The target was a CARD domain-containing protein from Candidatus Levybacteria.

Target sequence: MLKHFYSYIVETESIEIELANLDLSEKEKEHLLRLVDSNINHSVVDTILSELCEEDKKEFLKHIKNKNQEKSWKMLYSKIQNAEEKIKKAAEDVKKEILEDIRALKKAK

Starting nanobody, numbered sequentially: QVQLQESGGGLVQPGGSLRLSCAASGSGFRIRSVGWYRQPPGKQREWVATIIGDDFIKYADSVKGRFAISRDNAKNTVYLQMNDLKPEDTAVYYCNAERFGRESWGQGTQVTVSS

Structure prediction before any mutation:
């Protein structure tokens, strides 16, 4: 899993445990972890961008590109009401979908 | 409630090809993962292939290299391209999806491979 500015408030350990219980090759496991990371990141970023005006969108994306966690959070706290709660919700919604995907893989035998 | 509809089955000679479709409909439902299963005559239903998201794909050993699963998100449809068909591929083919704790199966489409 890649480290993102939101990593401290988004739990992925339950997904990692479920993936470890599947009969998967290391290559397949790595692929699924990239898919998990991409899906969560897409949802979180889309949620944030939907709350920002065009100038702020550009500024936020710059902070993400530069991997500046402090500036990212500073901007989110000033511009988005309940930013942490909204980010957690976006991530939790995706985690539920991923757990369904894992159940589908358990049946793929 | 999501509804799944298989189509594309039929009678084909050995070595031939068919493309099966699994179309999803229902209240705003978008397919995330789809499994293809088949039930040969007089046998238990067996797993064939699964697609997760856009590009994680897993095949049963018996079809690997001959079948290809793909999806078209705009049509909310998953495909199973079946090439180099053999008599042992004869079965009713079903698609399966699960969302929000609810599992759905299509009604099945018959594939018959015979000379």
């Amino acid at each position: 899993m890649l480290k993102h500015f939101y990593s401290y408030i988004v739990e992925t350990e339950s997904i990692e445990i479920e993936l470890a219980n599947l009969d998967l090759s290391e290559k397949e496991k790595e692929h699924l972890l990239r898919l998990v990371d991409s899906n969560i990141n897409h949802s979180v970023v889309d949620t944030i961008l939907s709350e920002l005006c065009e100038e702020d969108k550009k500024e936020f994306l710059k902070h993400i590109k530069n991997k500046n966690q402090e500036k990212s959070w500073k901007m989110l706290y000033s511009k988005i009401q309940n930013a942490e709660e909204k980010i957690k919700k976006a991530a939790e919604d995706v985690k539920k979908e991923i757990l369904e995907d894992i159940r589908a893989l358990k049946k793929a035998k | 409630q999501v509804q799944l509809q298989e189509s594309g089955g039929g009678l084909v000679q050995p070595g031939g090809s068919l493309r099966l479709s699994c179309a999803a409909s229902g209240s705003g439902f978008r397919i995330r993962s789809v499994g293809w299963y088949r039930q040969p005559p007089g046998k238990q239903r067996e797993w064939v292939a699964t697609i997760i998201g856009d590009d994680f794909i897993k095949y049963a050993d018996s079809v690997k290299g001959r079948f290809a699963i793909s999806r078209d998100n705009a049509k909310n449809t998953v495909y199973l391209q079946m090439n180099d068909l053999k008599p042992e591929d004869t079965a009713v083919y079903y698609c399966n999806a699960e969302r929000f704790g609810r599992e759905s199966w299509g009604q099945g489409t018959q594939v018959t491979v015979s000379s």

All structures and effects on binding were computed, and none was tested experimentally.

## Variant 1

R32P/K58H/N96Q replaced three polar binder residues. R32 had formed salt bridges with target E97 and D101, K58 another with target E28, and N96 a hydrogen bond to target K107. The prediction for binding was strongly unfavorable. No reliable pose emerged, so the cause was uncertain, though losing several polar contacts without compensation may have contributed.

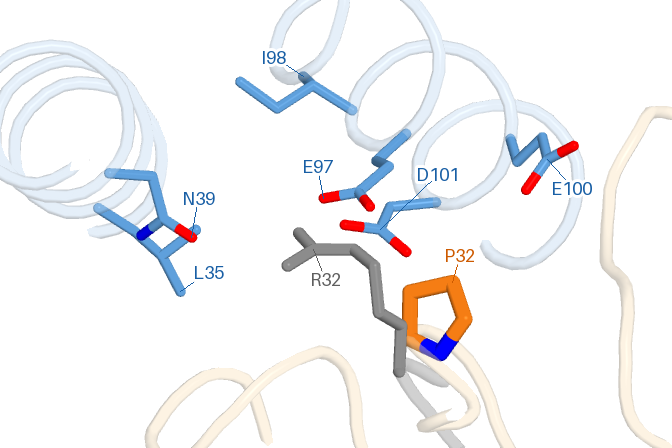
R32P overlaid on the starting pose, with the old side chain gray, the new one orange, and target residues including E97 and D101 blue. Each close-up shows one of several predicted models, with close polar atoms joined by dashes; the text counts only contacts that most of the models share.

## Variant 2

D55N/N96S/F100I altered binder residues that had hydrogen-bonded to target H31, K107 and E100, respectively, the last through backbone. Under these edits, predicted affinity went down sharply. The binder could not be placed with confidence, leaving the loss unexplained.

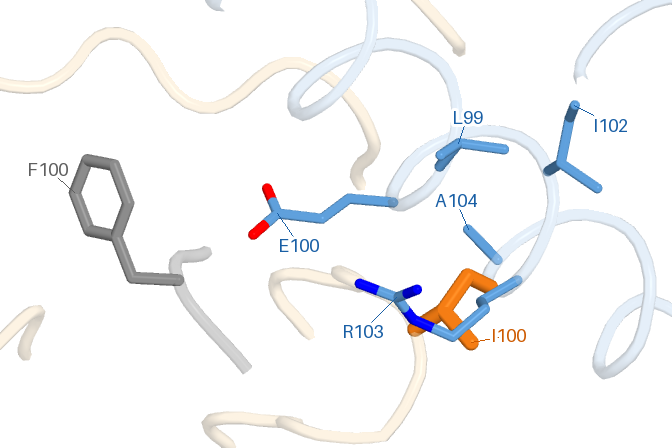
F100I overlaid on the starting pose near target E100 and R103.

## Variant 3

F56S/E98W/F100H removed the binder's F56 ring from target E28, H31, L32 and L105, and its E98 charge from target R103 and K107, while changing F100 beside target E100. The edits greatly weakened predicted affinity. No dependable pose resulted, but serine probably could not cover the surface that the ring had buried.

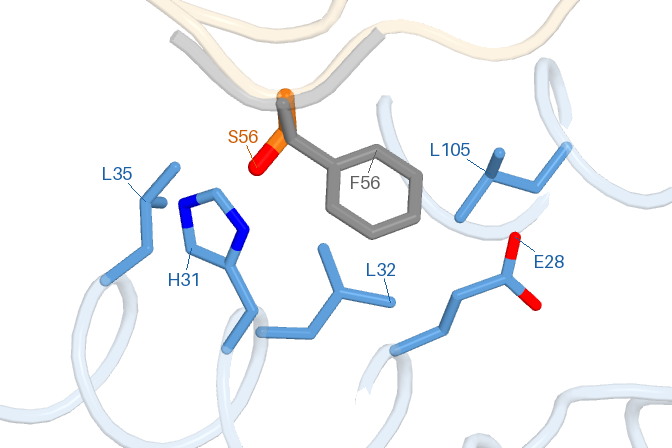
F56S overlaid on the starting pose near target H31, L32 and L105.

## Variant 4

R32T/R99H/F100L replaced two binder arginines that had paired with the target's acidic E97, E100 and D101, along with F100 and its backbone bond. For modelled binding, this was highly unfavorable. Reduced charge pairing was one possible cause, but the pose was too uncertain to tell.

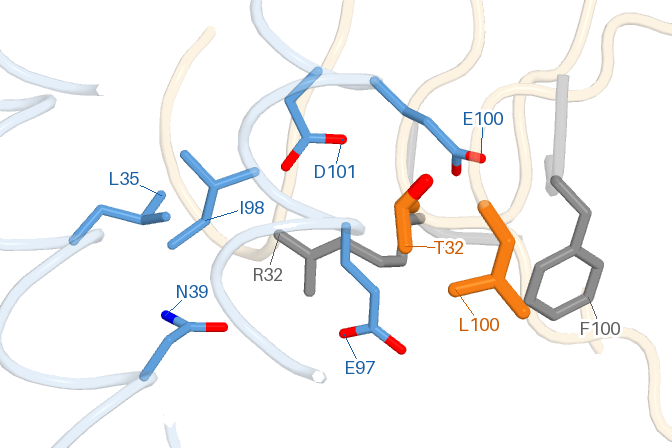
R32T/F100L overlaid on the starting pose near target E97, E100 and D101.

## Variant 5

S33Q/D55N/K58T enlarged binder S33, which had grazed target D101 and A104, and replaced the partners of target H31 and E28. Under this combination, expected affinity fell steeply. There was no trustworthy pose to explain why, and the starting sequence remained the working design.

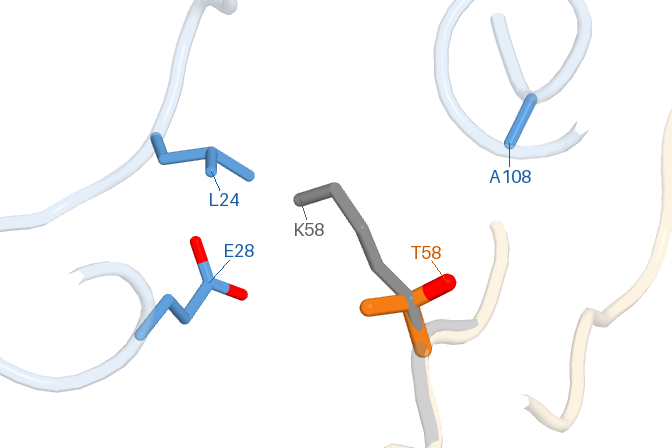
K58T overlaid on the starting pose near target L24 and E28.

## Variant 6

Before G53L/K58M/G101S, binder G53 had only brushed target L35, K58 had paired with target E28, and G101 had made a backbone hydrogen bond to target E100. The edits improved predicted affinity, and all three entered the working design.

L53 now lay against target L35, V36, N39 and I98, and M58 against target L24, L105 and K109, while S101 had no lasting contact. Binder W47, I52 and D54 gained packing, although F56 lost some and R32 lost its bridge to target D101. Burying more of the target's hydrophobic helical surface probably outweighed the lost polar contacts, though no edit was isolated.

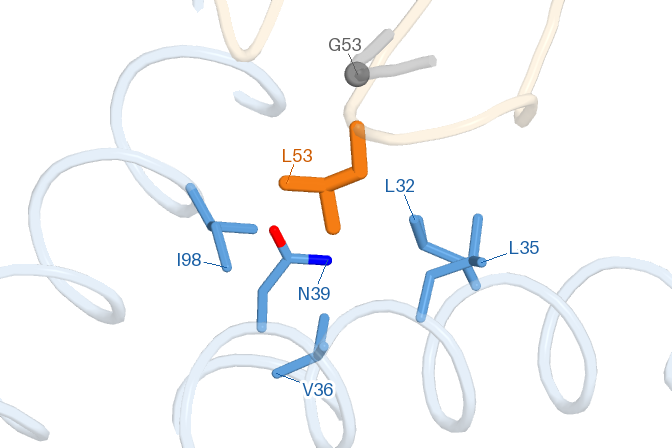
G53L beside target L35, V36, N39 and I98.

## Variant 7

D54E lengthened a binder residue that had rested on target L35 and hydrogen-bonded to target N39. The predicted effect on binding was favorable, and the edit was kept. E54 retained the hydrogen bond but not the packing. Its extra methylene may have eased the bond's geometry, though the contacts alone did not explain the gain.

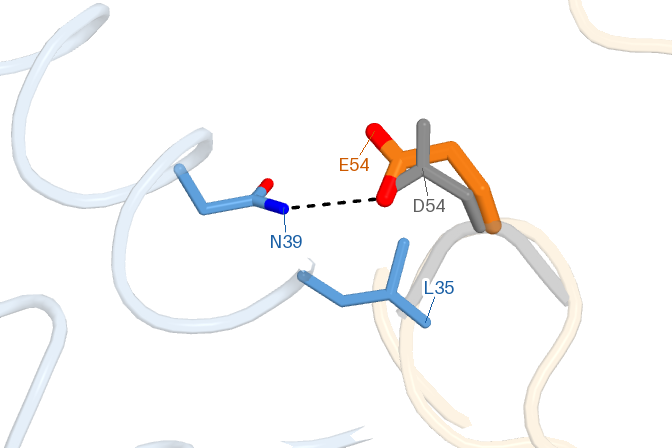
D54E beside target L35 and N39.

## Variant 8

S33E/L53I/F56L changed binder S33, by then hydrogen-bonded to target D101, L53 in the patch around target V36, and F56 against target L24, E28 and L32. Under these edits, computed affinity went far down. No convincing pose emerged. Glutamate might have repelled target D101, or the reshaped hydrophobic side chains might have fitted poorly.

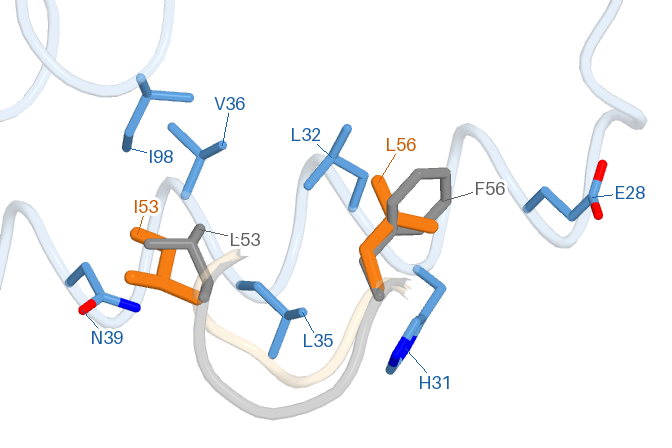
L53I/F56L overlaid on the working design's pose near target L32, L35 and V36.

## Variant 9

F29V/L53G/M58K changed binder F29, which had no persistent contact, and reverted the residues covering the patches around target L35 and L24. This weakened predicted affinity. The pose shifted, G53 made no stable contact, and K58 regained its bridge to target E28. The result supported the inference that packing served better here than charge pairing, although F29V complicated the comparison.

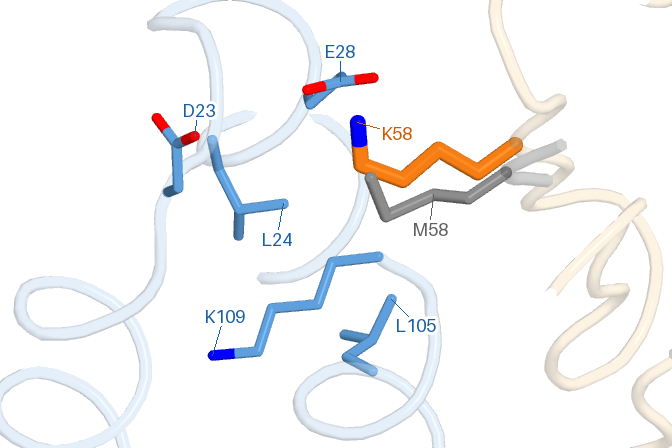
M58K beside target L24, E28 and L105.

## Variant 10

Before I31P/R32S/E98V, binder I31 had no regular partner, R32 had bonded to target N39 and E97, and E98 had leaned on target A104. The binding prediction was favorable, and the working design took all three edits.

S32 hydrogen-bonded to target E97 and D101, adding packing and a backbone bond with E97. P31 and V98 touched the target only lightly, while binder S101 gained hydrogen bonds to target E100 and binder I52 and R99 lost some packing. A small hydroxyl donor may have let the loop settle closer, and removing the binder's E98 charge may have eased repulsion from this acidic stretch.

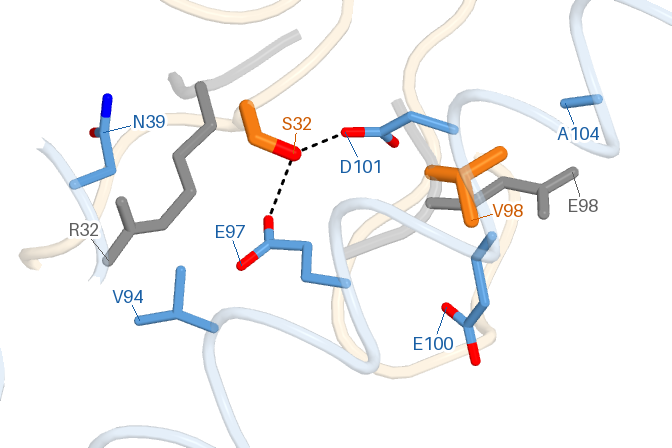
R32S/E98V beside target E97, E100 and D101.

## Variant 11

S32G/F56Y/F100Y removed the binder hydroxyl facing target E97 and D101, and added hydroxyls to F56, against target L24, E28 and L32, and F100, which had skimmed target E100. Under these edits, predicted affinity dropped steeply. With no reliable pose, lost serine bonds and a polar group among leucines were only candidate explanations.

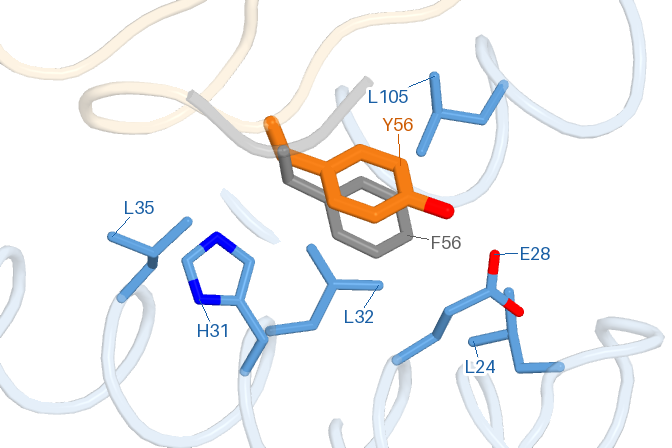
F56Y near target L24, E28 and L32.

## Variant 12

E54T/R99H/S101R replaced the binder's hydrogen-bond partners for target N39 and E100, plus R99, which had just reached target E97. The edits severely weakened modelled affinity. The pose was unresolved, but threonine may have been too short, or arginine too bulky, to preserve those bonds.

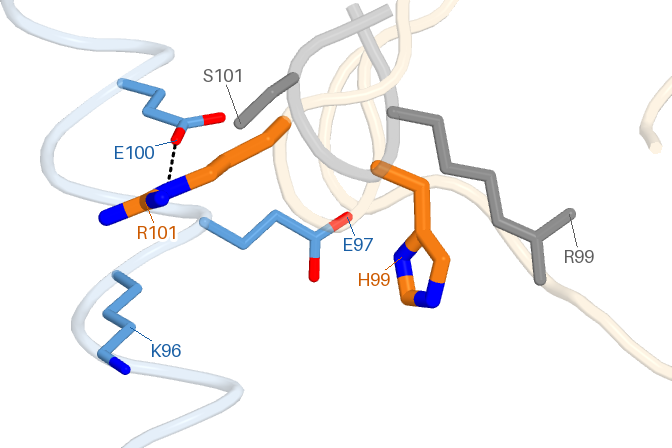
R99H/S101R near target K96, E97 and E100.

## Variant 13

I52F/L53I/F100Y altered binder I52 against target D101, L53 against target L35, V36 and I98, and F100 at the edge of target E100. The expected effect on binding was very unfavorable. No pose was dependable, although crowding by the new ring or isoleucine's branching near the backbone could have disturbed the fit.

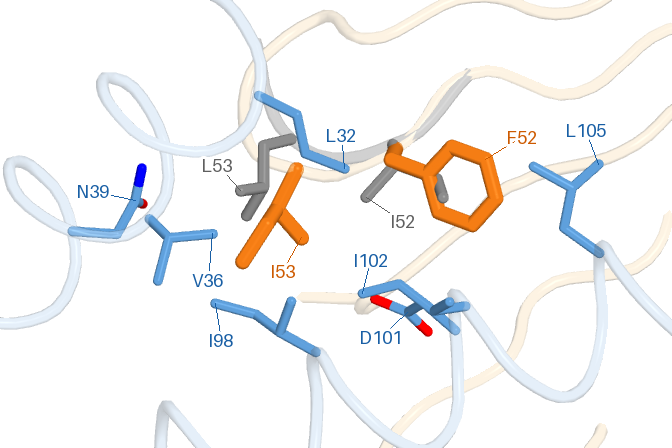
I52F/L53I overlaid on the working design's pose near target V36, I98 and D101.

## Variant 14

P31A/D55A/F56I trimmed binder P31, lightly touching target E97, D55, bonded to target H31, and F56, seated against target L24, E28 and L32. Under these edits, computed affinity went down heavily. Losing both the bond and the ring was a plausible cause, with no credible pose to confirm it.

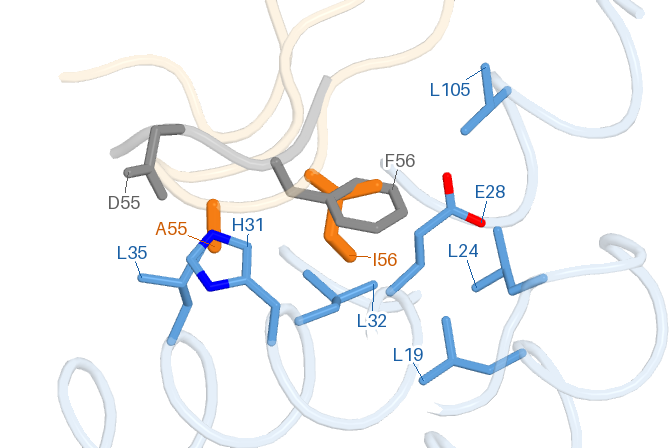
D55A/F56I overlaid on the working design's pose near target L24, H31 and L32.

## Variant 15

S33A removed a single hydroxyl from a binder residue nestled against target D101. It greatly weakened predicted affinity. A33 met target L105 instead, binder S32 lost its backbone bond and packing with target E97, and binder Y37 left target A108. New contacts by binder V98 and R99 apparently did not compensate, suggesting that serine had helped position the neighboring loop.

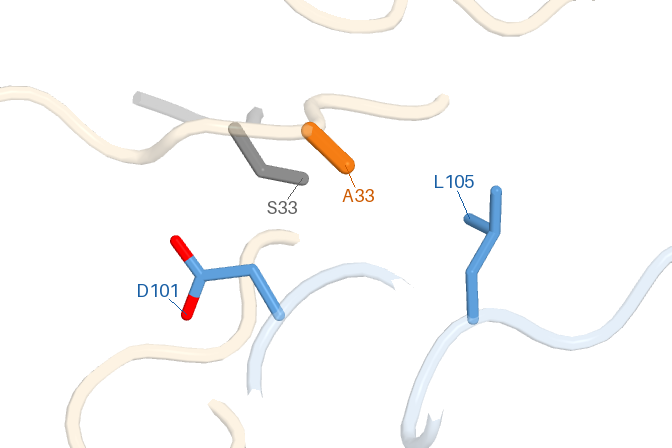
S33A beside target D101 and L105.

## Variant 16

S33R/I52V/D55F changed two binder residues resting on target D101 and the partner of target H31. The predicted effect on binding was strongly unfavorable. The binder's placement was uncertain, but arginine may have been too large for the serine's site despite its complementary charge.

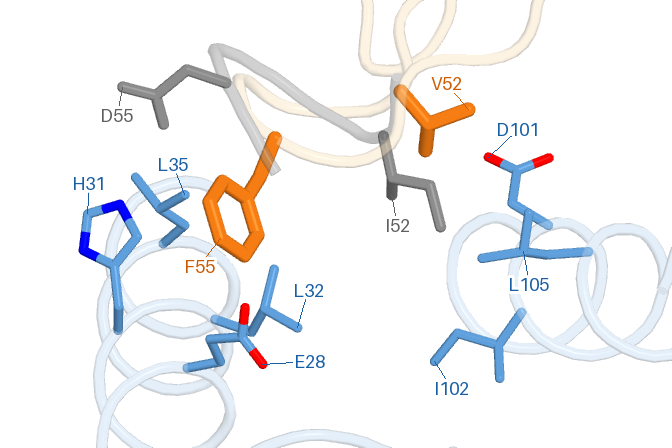
I52V/D55F near target H31, L35 and D101.

## Variant 17

D55E lengthened the binder side chain that had hydrogen-bonded to target H31. Under D55E, predicted affinity fell sharply. E55 kept that bond and reached target L35, and binder F56 and F100 gained packing. However, binder S32 lost its backbone bond and packing with target E97 and its bond to target D101. The added length may have nudged the binder, trading local gains for more valuable contacts elsewhere.

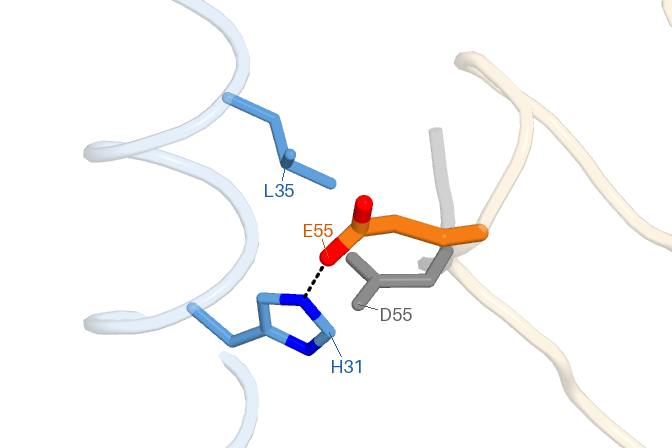
D55E beside target H31 and L35.

## What the predictions favored

The best design was variant 10, carrying I31P/R32S/G53L/D54E/K58M/E98V/G101S. It had a confidently modelled interface and was predicted to bind far better than the start.

Final sequence: QVQLQESGGGLVQPGGSLRLSCAASGSGFRPSSVGWYRQPPGKQREWVATIILEDFIMYADSVKGRFAISRDNAKNTVYLQMNDLKPEDTAVYYCNAVRFSRESWGQGTQVTVSS

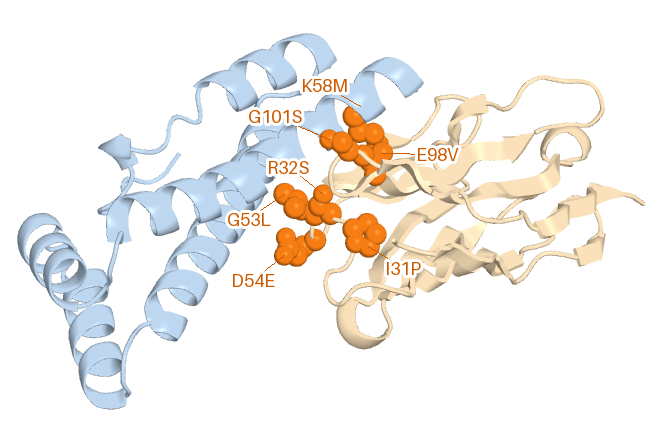
The final complex, with the target pale blue, the binder pale orange and the changed side chains as orange spheres.

The predictions favored hydrophobic side chains over the target's leucine-rich surface: binder L53 on target L35, V36 and I98, aromatic F56 on target L24 and L32, and flexible M58 on target L24 and L105. Binder Y37, W47, T50 and I52 extended the packing from target D101 to K109. The target's acidic E97, E100 and D101 were best met by small polar residues, the binder's S32, S33 and S101.

Length mattered too, with glutamate preferred at binder position 54, facing target N39, and aspartate at 55, facing target H31. The clearest things to avoid were removing the hydroxyl of binder S33 and lengthening binder D55, both of which loosened the modelled contacts of S32. Replacing binder I52, L53 or F56 also looked unfavorable, though that evidence came only from combined edits.